Researcher: How can a small helical binder cover exposed aromatic rings while also satisfying charged side chains and backbone polar groups? That is the problem posed by this site on a WYL domain-containing protein from Anaerostipes.

The target sequence is: MRIAGKAEADFQDYFRQNAVRLRAVFEKEAKYRLVEEYGVGCYTEDKQGRLIFEWDFVNYDNMKQWVLSFGSQAMVMEPKCLADDLVSELKKNLNRYTGT

The starting 90-residue minibinder is: GLAEVAREEKAGFKAYNFAMEFAQMSGDREAIIRAKRFMLRIVERAYRVIRRYYFRRRRRGEATDEDRLMYEVMRRLLARAERAVEEALA

Backbone model:
């Protein structure tokens, strides 16, 4: 795929300036959803067979909602602000079901 | 082999993500169509390799459930990519 020179260079700068690198670990059961959404090879495996996923997102809210959609199958390593957001969200959700 | 396909597919999906973000921001319908056709080509390539790998192992009685599930996922991904191009041309 090729995009015109100056417009492409300007957009590359925009993408670089706005993208956030997600680094997350997924349980192996998420493999086929990841492949279907991001293609074969979107992850590497650690020693425990978990799936290491790194991808640049330009929309933080979409990234957050996407990660949440995996439930307990996903754990965010970076960025820390997203990990903290998820902890806060999950605590609120837990409290709604436990009555605390 | 499969490792090479995995590297090429990752690079292709990254290139596609970049191309679609640009095309949508610019509102260029031709760029959208080109990006979706590009995605179809990279998915078709990966599908053919994974299909060949799976059916070879199946003939030898060596295919695993993981081999079969990966093949089935790639079939669905191919169908989705084909549909995306058809819809963009409509």
């Amino acid at each position: 795929m090729r995009i015109a020179g100056k417009a492409e260079a300007d957009f590359q700068d925009y993408f670089r300036q706005n993208a956030v690198r997600l680094r997350a670990v997924f349980e192996k059961e998420a493999k086929y959803r990841l492949v279907e959404e991001y293609g074969v090879g979107c992850y590497t495996e650690d020693k425990q067979g978990r799936l290491i996923f790194e991808w640049d997102f330009v929309n933080y809210d979409n990234m957050k909602q996407w990660v949440l959609s995996f439930g307990s199958q996903a754990m965010v390593m970076e960025p820390k602000c997203l990990a903290d957001d998820l902890v806060s969200e999950l605590k609120k959700n837990l409290n709604r079901y436990t009555g605390t | 082999g499969l490792a090479e396909v995995a590297r090429e597919e990752k690079a292709g999906f990254k290139a596609y993500n970049f191309a679609m973000e640009f095309a949508q921001m610019s509102g260029d319908r031709e760029a959208i169509i080109r990006a979706k056709r590009f995605m179809l080509r990279i998915v078709e390539r990966a599908y053919r390799v994974i299909r060949r790998y799976y059916f070879r192992r199946r003939r030898r009685g060596e295919a695993t459930d993981e081999d079969r599930l990966m093949y089935e996922v790639m079939r669905r991904l191919l169908a989705r990519a084909e549909r995306a191009v058809e819809e963009a041309l409509a």

Modeller: The binder's first helix covers target Phe11, Phe15 and Trp55 and reaches the loop around target Val40. Its third helix lies against target Tyr32, Val35 and Glu36. All structures and changes in binding here are predictions, not measurements. Each mutant is compared with the parent sequence, meaning the best design so far.

Researcher: What do Phe13Tyr and Ile50Met do to the binder?

Modeller: Predicted binding is reduced. In the first helix, Tyr13 keeps the old ring's contacts, including target Tyr38 and Trp55, but Met50 in the second loses target Val40. Binder Leu69 also leaves target Tyr32, while binder Leu77 gains target Glu36. The lost hydrophobic packing may be the cost.

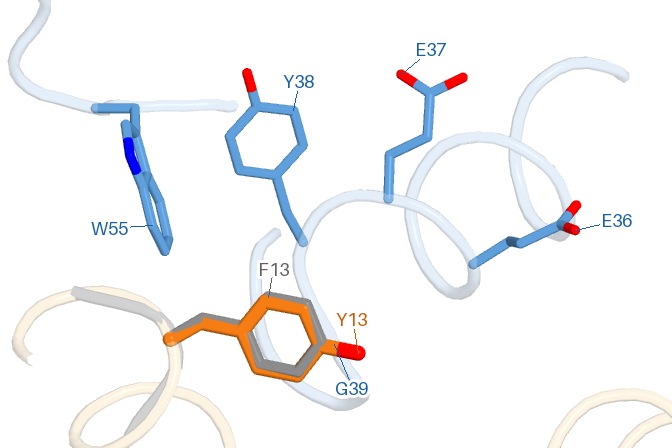
Phe13Tyr near target Tyr38 and Trp55, with the old side chain gray, the new one orange and target residues blue. In every panel, a dashed line is a polar contact in that particular model; the text goes by what most predictions agree on, which may be fewer bonds.

Researcher: And Glu21Ser with Phe22Leu?

Modeller: Predicted binding is much weaker. These first-helix positions originally share target Phe11 and between them reach target Ile3, Ala7 and Val58. Shrinking both may uncover that nonpolar patch, but the mutant cannot be placed reliably.

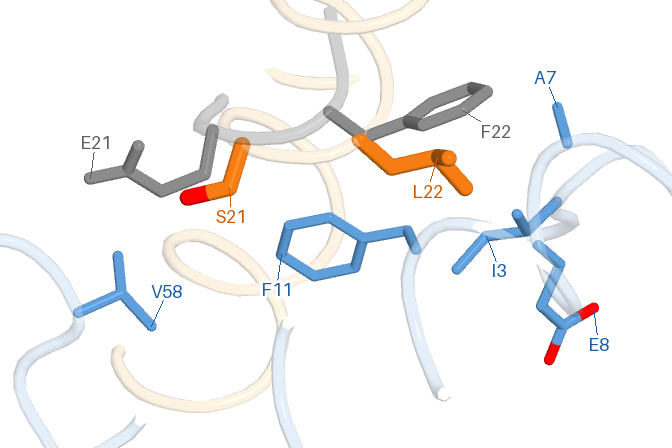
Glu21Ser and Phe22Leu near target Ile3, Phe11 and Val58.

Researcher: What about Ala19Ser and Leu77Thr?

Modeller: The pair is predicted to be neutral. Binder positions 19 and 38 lose contact with target Met1, suggesting that it contributes little. In the third helix, Thr77 only grazes target Glu36, much as leucine does. The starting design remains the parent sequence.

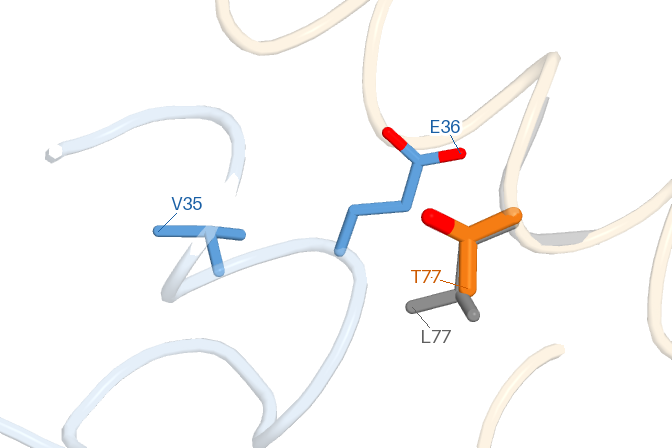
Leu77Thr beside target Val35 and Glu36.

Researcher: How do Glu21Leu and Leu77Arg fare?

Modeller: Predicted binding is greatly improved. Leu21 keeps target Phe11 and Val58 and adds Phe15, replacing a charge beside a hydrophobic patch. Where leucine scarcely reaches the target, Arg77 lies along target Glu36, Tyr38 and Gly39 and hydrogen-bonds to the backbone of Glu36 and Glu37. Carbonyls at a helix end suit arginine's positive, hydrogen-donating tip. Either mutation could drive the gain, and both enter the parent sequence.

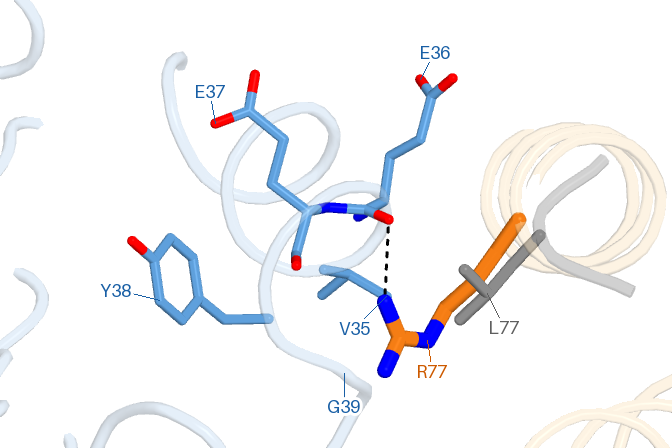
Leu77Arg beside the target stretch from Val35 to Gly39.

Researcher: What happens with Glu9Leu and Arg77Ser?

Modeller: They are predicted to destabilize the complex severely, and no dependable arrangement emerges. In the parent sequence, first-helix Glu9 hydrogen-bonds to the backbone of target Val40. A leucine side chain cannot form such bonds, and serine is probably too short to replace those of binder Arg77.

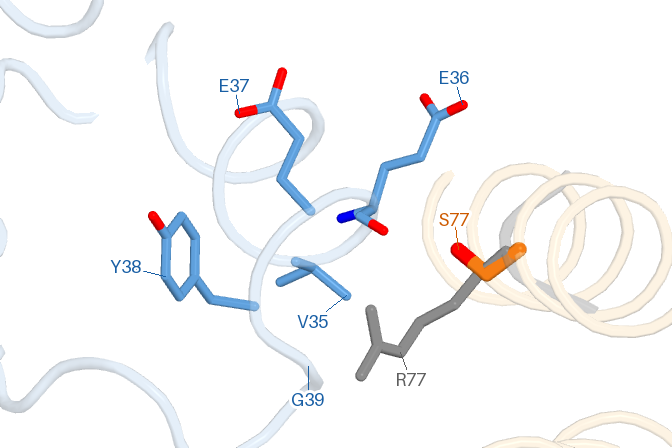
Arg77Ser, overlaid on the parent sequence's pose, near target Glu36 and Glu37.

Researcher: And Lys14Ile with Phe18Tyr, both in the first helix?

Modeller: Predicted binding is essentially unchanged. Ile14 rests on target Trp55 as lysine does, so an aliphatic chain may suffice there. Tyr18 holds target Phe11 but gives up Gln12 and Phe15. Neither mutation is kept.

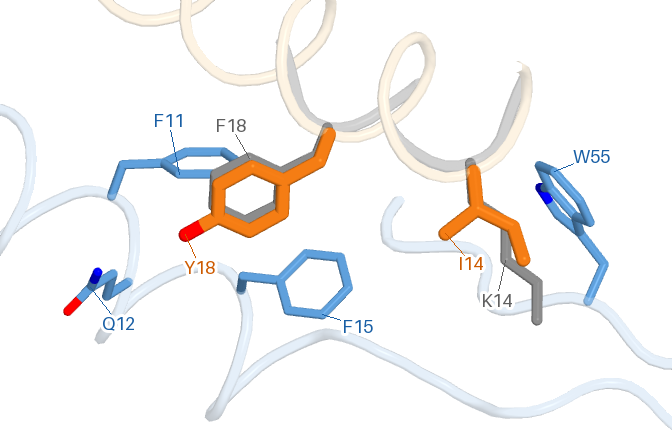
Lys14Ile and Phe18Tyr with target Phe11, Gln12, Phe15 and Trp55.

Researcher: What of Lys14Tyr and Glu66Phe?

Modeller: This mutant is predicted to be strongly deleterious. Phenylalanine cannot keep the salt bridge from third-helix Glu66 to target Lys31, and tyrosine may fit against target Trp55 less well than lysine. Both ideas are inferences, since the mutant's placement is uncertain.

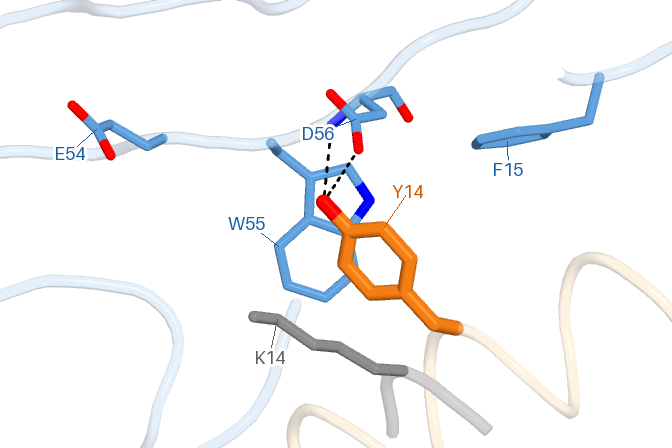
Lys14Tyr near target Phe15, Glu54, Trp55 and Asp56.

Researcher: How about Met25Leu and Val73Leu?

Modeller: Predicted binding is sharply reduced. In the first helix, Leu25 retains target Phe11 but loses Tyr14. In the third, Leu73 still meets target Tyr32, Val35 and Glu36, yet binder Arg76 loses its salt bridge to that glutamate and binder Met74 leaves target Val40. Extra bulk at position 73 may push its neighbours away.

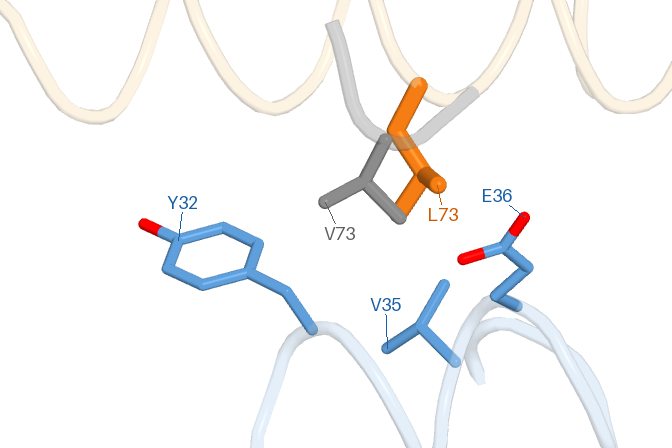
Val73Leu against target Tyr32, Val35 and Glu36.

Researcher: And Glu66Lys with Arg77Met?

Modeller: Predicted binding is far weaker, with no trustworthy bound geometry. Lys66 puts a like charge where glutamate pairs with target Lys31. Met77 offers length but no side-chain donors for the target backbone. Either loss could be responsible.

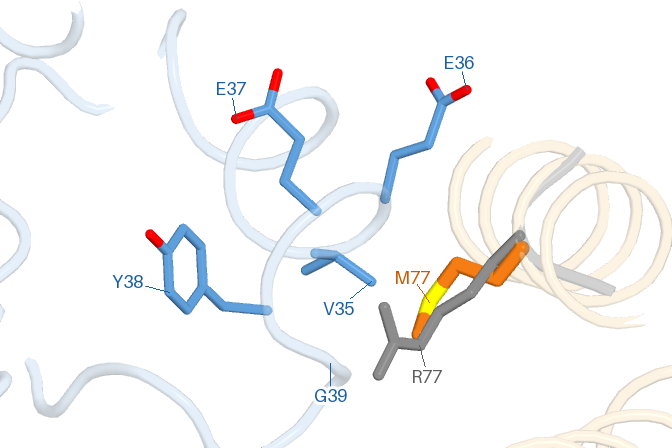
Arg77Met, overlaid on the parent sequence's pose, near target Glu36, Glu37 and Tyr38.

Researcher: What do Phe13Leu and Met70Trp do?

Modeller: They are predicted to destabilize the complex greatly. Leu13 keeps target Tyr38 and Trp55 and adds Gly39, while third-helix Trp70 keeps target Tyr32 and Val35 and adds Lys31. The contacts do not explain the loss, although the large indole may fit poorly.

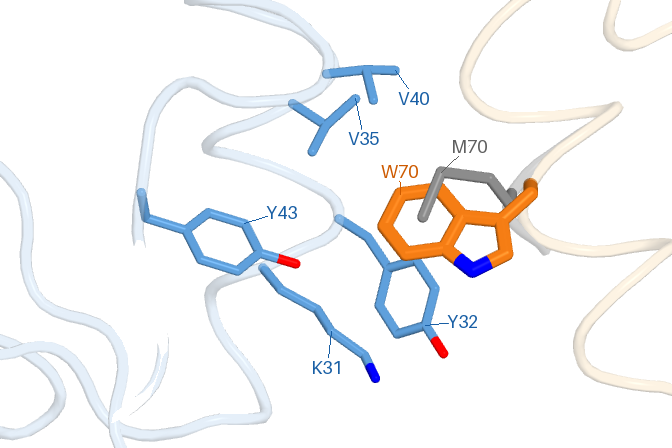
Met70Trp near target Lys31, Tyr32 and Val35.

Researcher: What about Glu9Asp and Leu69Phe?

Modeller: Predicted binding is weaker. Asp9 preserves the contacts with target Gly39 and Val40, including the hydrogen bond, and third-helix Phe69 stays on target Tyr32. However, binder Arg77 loses its bond to the backbone of target Glu37, so the cost may be indirect.

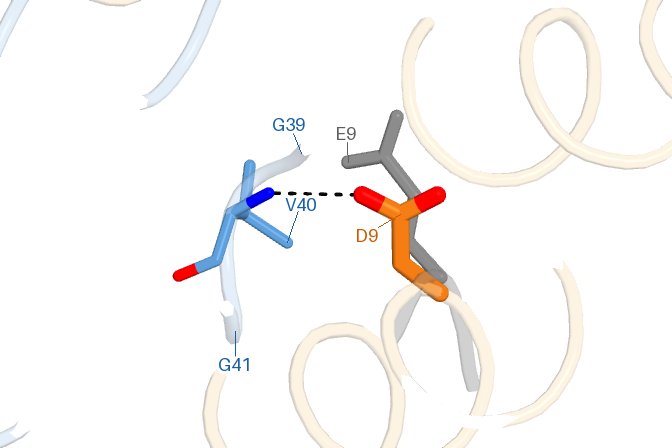
Glu9Asp beside target Gly39, Val40 and Gly41.

Researcher: And Ala6Lys with Phe22Leu?

Modeller: Together they are predicted to be neutral, and the parent sequence stays. First-helix Lys6 keeps target Val40 and adds Gly41. Leu22 trades target Ala7 for Ile3 while holding Glu8 and Phe11. Leucine thus seems tolerable here, so its earlier result may reflect Glu21Ser or the different parent sequence.

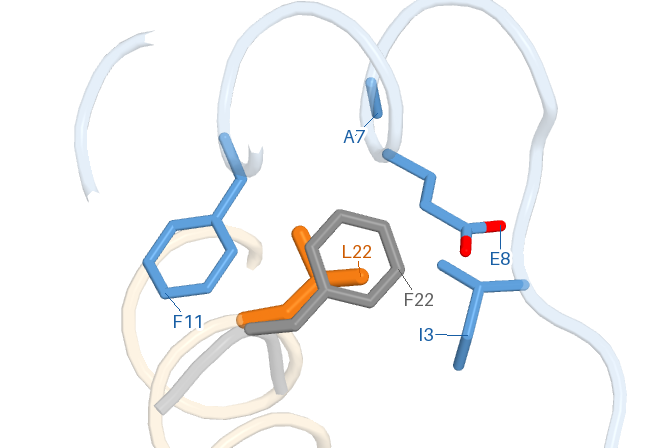
Phe22Leu among target Ile3, Ala7, Glu8 and Phe11.

Researcher: How do Phe13Gln and Val73Ala fare?

Modeller: Predicted binding is stronger. Gln13 still lies against target Tyr38 and Trp55, so a ring appears unnecessary. Ala73 keeps target Tyr32 and Val35 but releases Glu36, and binder Met74 gains target Val35. A smaller side chain may let the helix settle closer, which would fit the opposite result with Val73Leu, though neither mutation is isolated. Binder Glu9 and Asn17 lose some packing, but both mutations join the parent sequence.

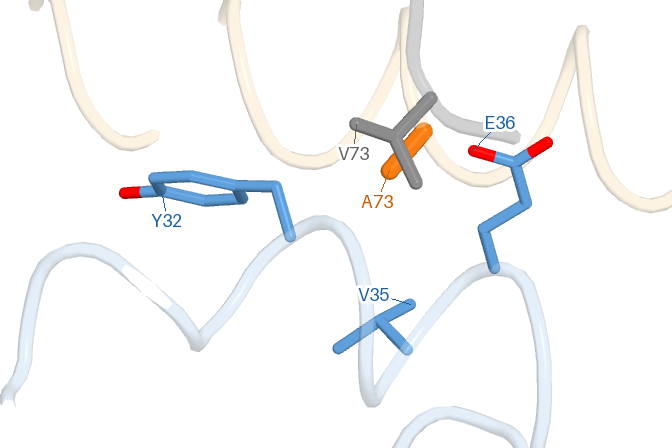
Val73Ala against target Tyr32, Val35 and Glu36.

Researcher: What happens with Met70Ile and Arg75Lys?

Modeller: Predicted binding is about the same. Ile70 stays on target Tyr32 and exchanges Val35 for Lys31, perhaps an even trade. Binder position 75, also in the third helix, makes no lasting contact with either side chain. Neither mutation is retained.

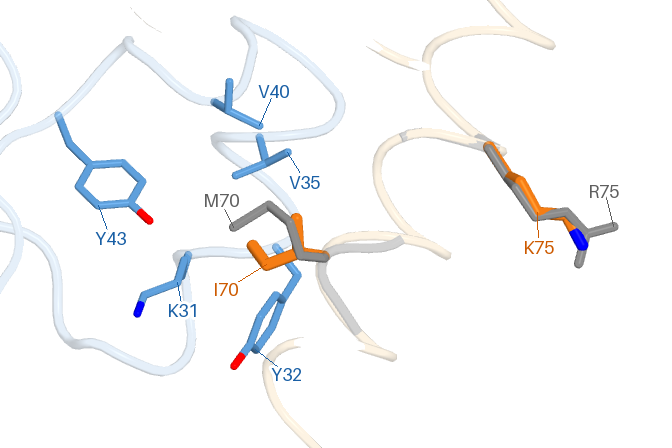
Met70Ile and Arg75Lys with target Lys31, Tyr32 and Val35.

Researcher: And if Met70Ile comes with Phe18Arg?

Modeller: That mutant is also predicted to be neutral and is set aside. Ile70 makes the same exchange. Arg18 keeps target Phe15 but loses Phe11 and Gln12, while binder Leu21 gains target Tyr14. Position 18 appears not to require an aromatic ring.

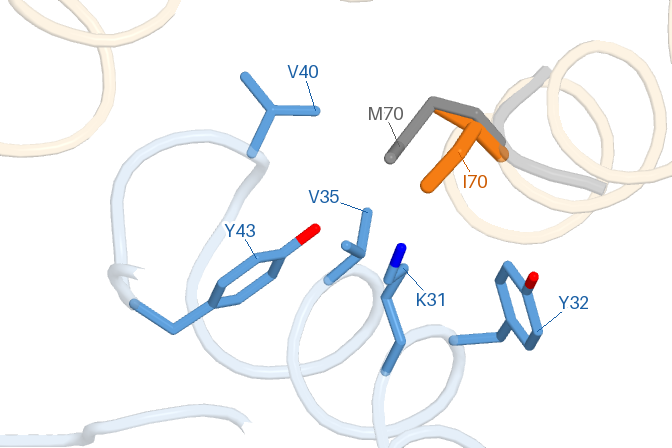
Met70Ile near target Lys31, Tyr32 and Val35.

Researcher: What of Glu66Asp and Ala79Arg?

Modeller: They leave predicted binding effectively unchanged. Asp66 preserves the salt bridge to target Lys31 and adds a hydrogen bond to target Tyr32, suggesting that charge matters more than length. Third-helix Arg79, like alanine, has no persistent partner on the target. The parent sequence stands.

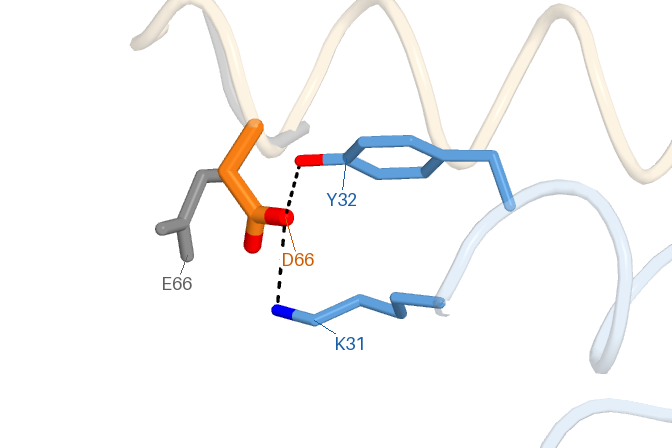
Glu66Asp beside target Lys31 and Tyr32.

Researcher: How about Met25Tyr and Arg76Tyr?

Modeller: The pair is predicted to be deleterious. Tyr25 touches target Phe11 but no longer Tyr14, and Tyr76 rests on target Glu36 without arginine's salt bridge. The same two interactions disappear with Met25Leu and Val73Leu, which suggests that at least one matters.

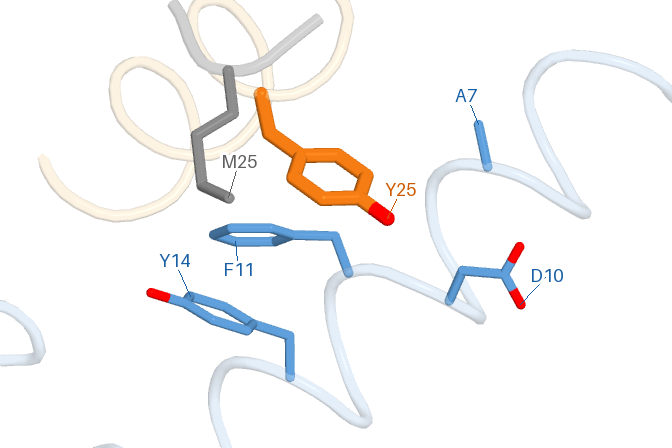
Met25Tyr near target Ala7, Asp10, Phe11 and Tyr14.

Researcher: And Phe22Val with Leu69Val?

Modeller: Predicted binding is greatly reduced. Val22 keeps target Glu8 and Phe11 but loses Ala7, and Val69 still meets target Tyr32. Nearby, binder Phe18 loses target Phe15 and binder Met70 loses target Tyr32. Short, beta-branched valines may underfill both patches and support the helices less well.

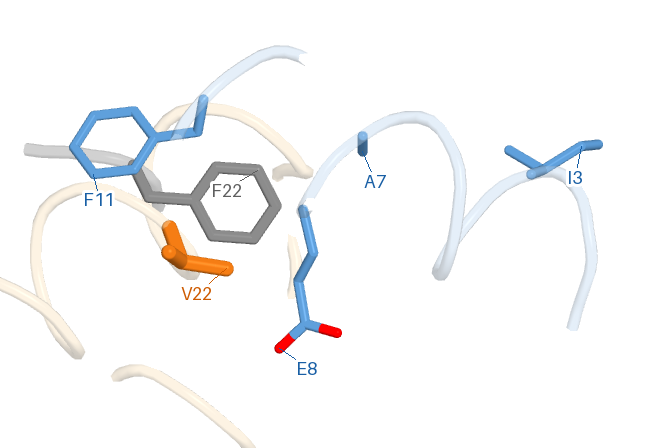
Phe22Val among target Ile3, Ala7, Glu8 and Phe11.

Researcher: Which design is best overall?

Modeller: The one carrying Phe13Gln, Glu21Leu, Val73Ala and Leu77Arg. Its predicted binding is much stronger than the starting design's, and its interface is modelled with confidence.

Its sequence is: GLAEVAREEKAGQKAYNFAMLFAQMSGDREAIIRAKRFMLRIVERAYRVIRRYYFRRRRRGEATDEDRLMYEAMRRRLARAERAVEEALA

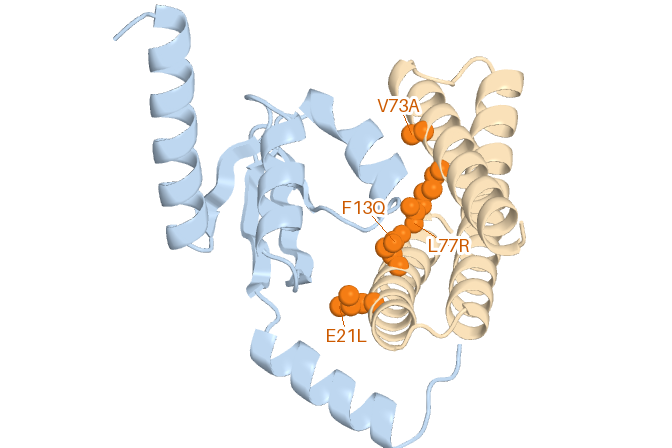
The final complex, with the target pale blue, the binder pale orange and side chains that differ from the start as orange spheres.

Researcher: What does this target want from a binder?

Modeller: On the binder's first helix, the predictions favor nonpolar cover for the patch around target Phe11: leucine at 21, phenylalanine or leucine at 22, and methionine at 25. Glutamine at 13 suffices against target Tyr38 and Trp55, Glu9 bonds to the backbone of target Val40, and position 18 seems tolerant.

On the third helix, they favor arginine at 77 for the backbone of target Glu36 and Glu37, arginine at 76 for the Glu36 carboxylate, and an acid at 66 for target Lys31. Between these, binder Leu69, Met70 and a small Ala73 cover the surface around target Tyr32 and Val35.

They disfavor losing those charged anchors, adding bulk at 70 or 73, placing tyrosine at 14, and shrinking 22 and 69 to valine. Because the mutations come in pairs, each single-position preference remains an inference.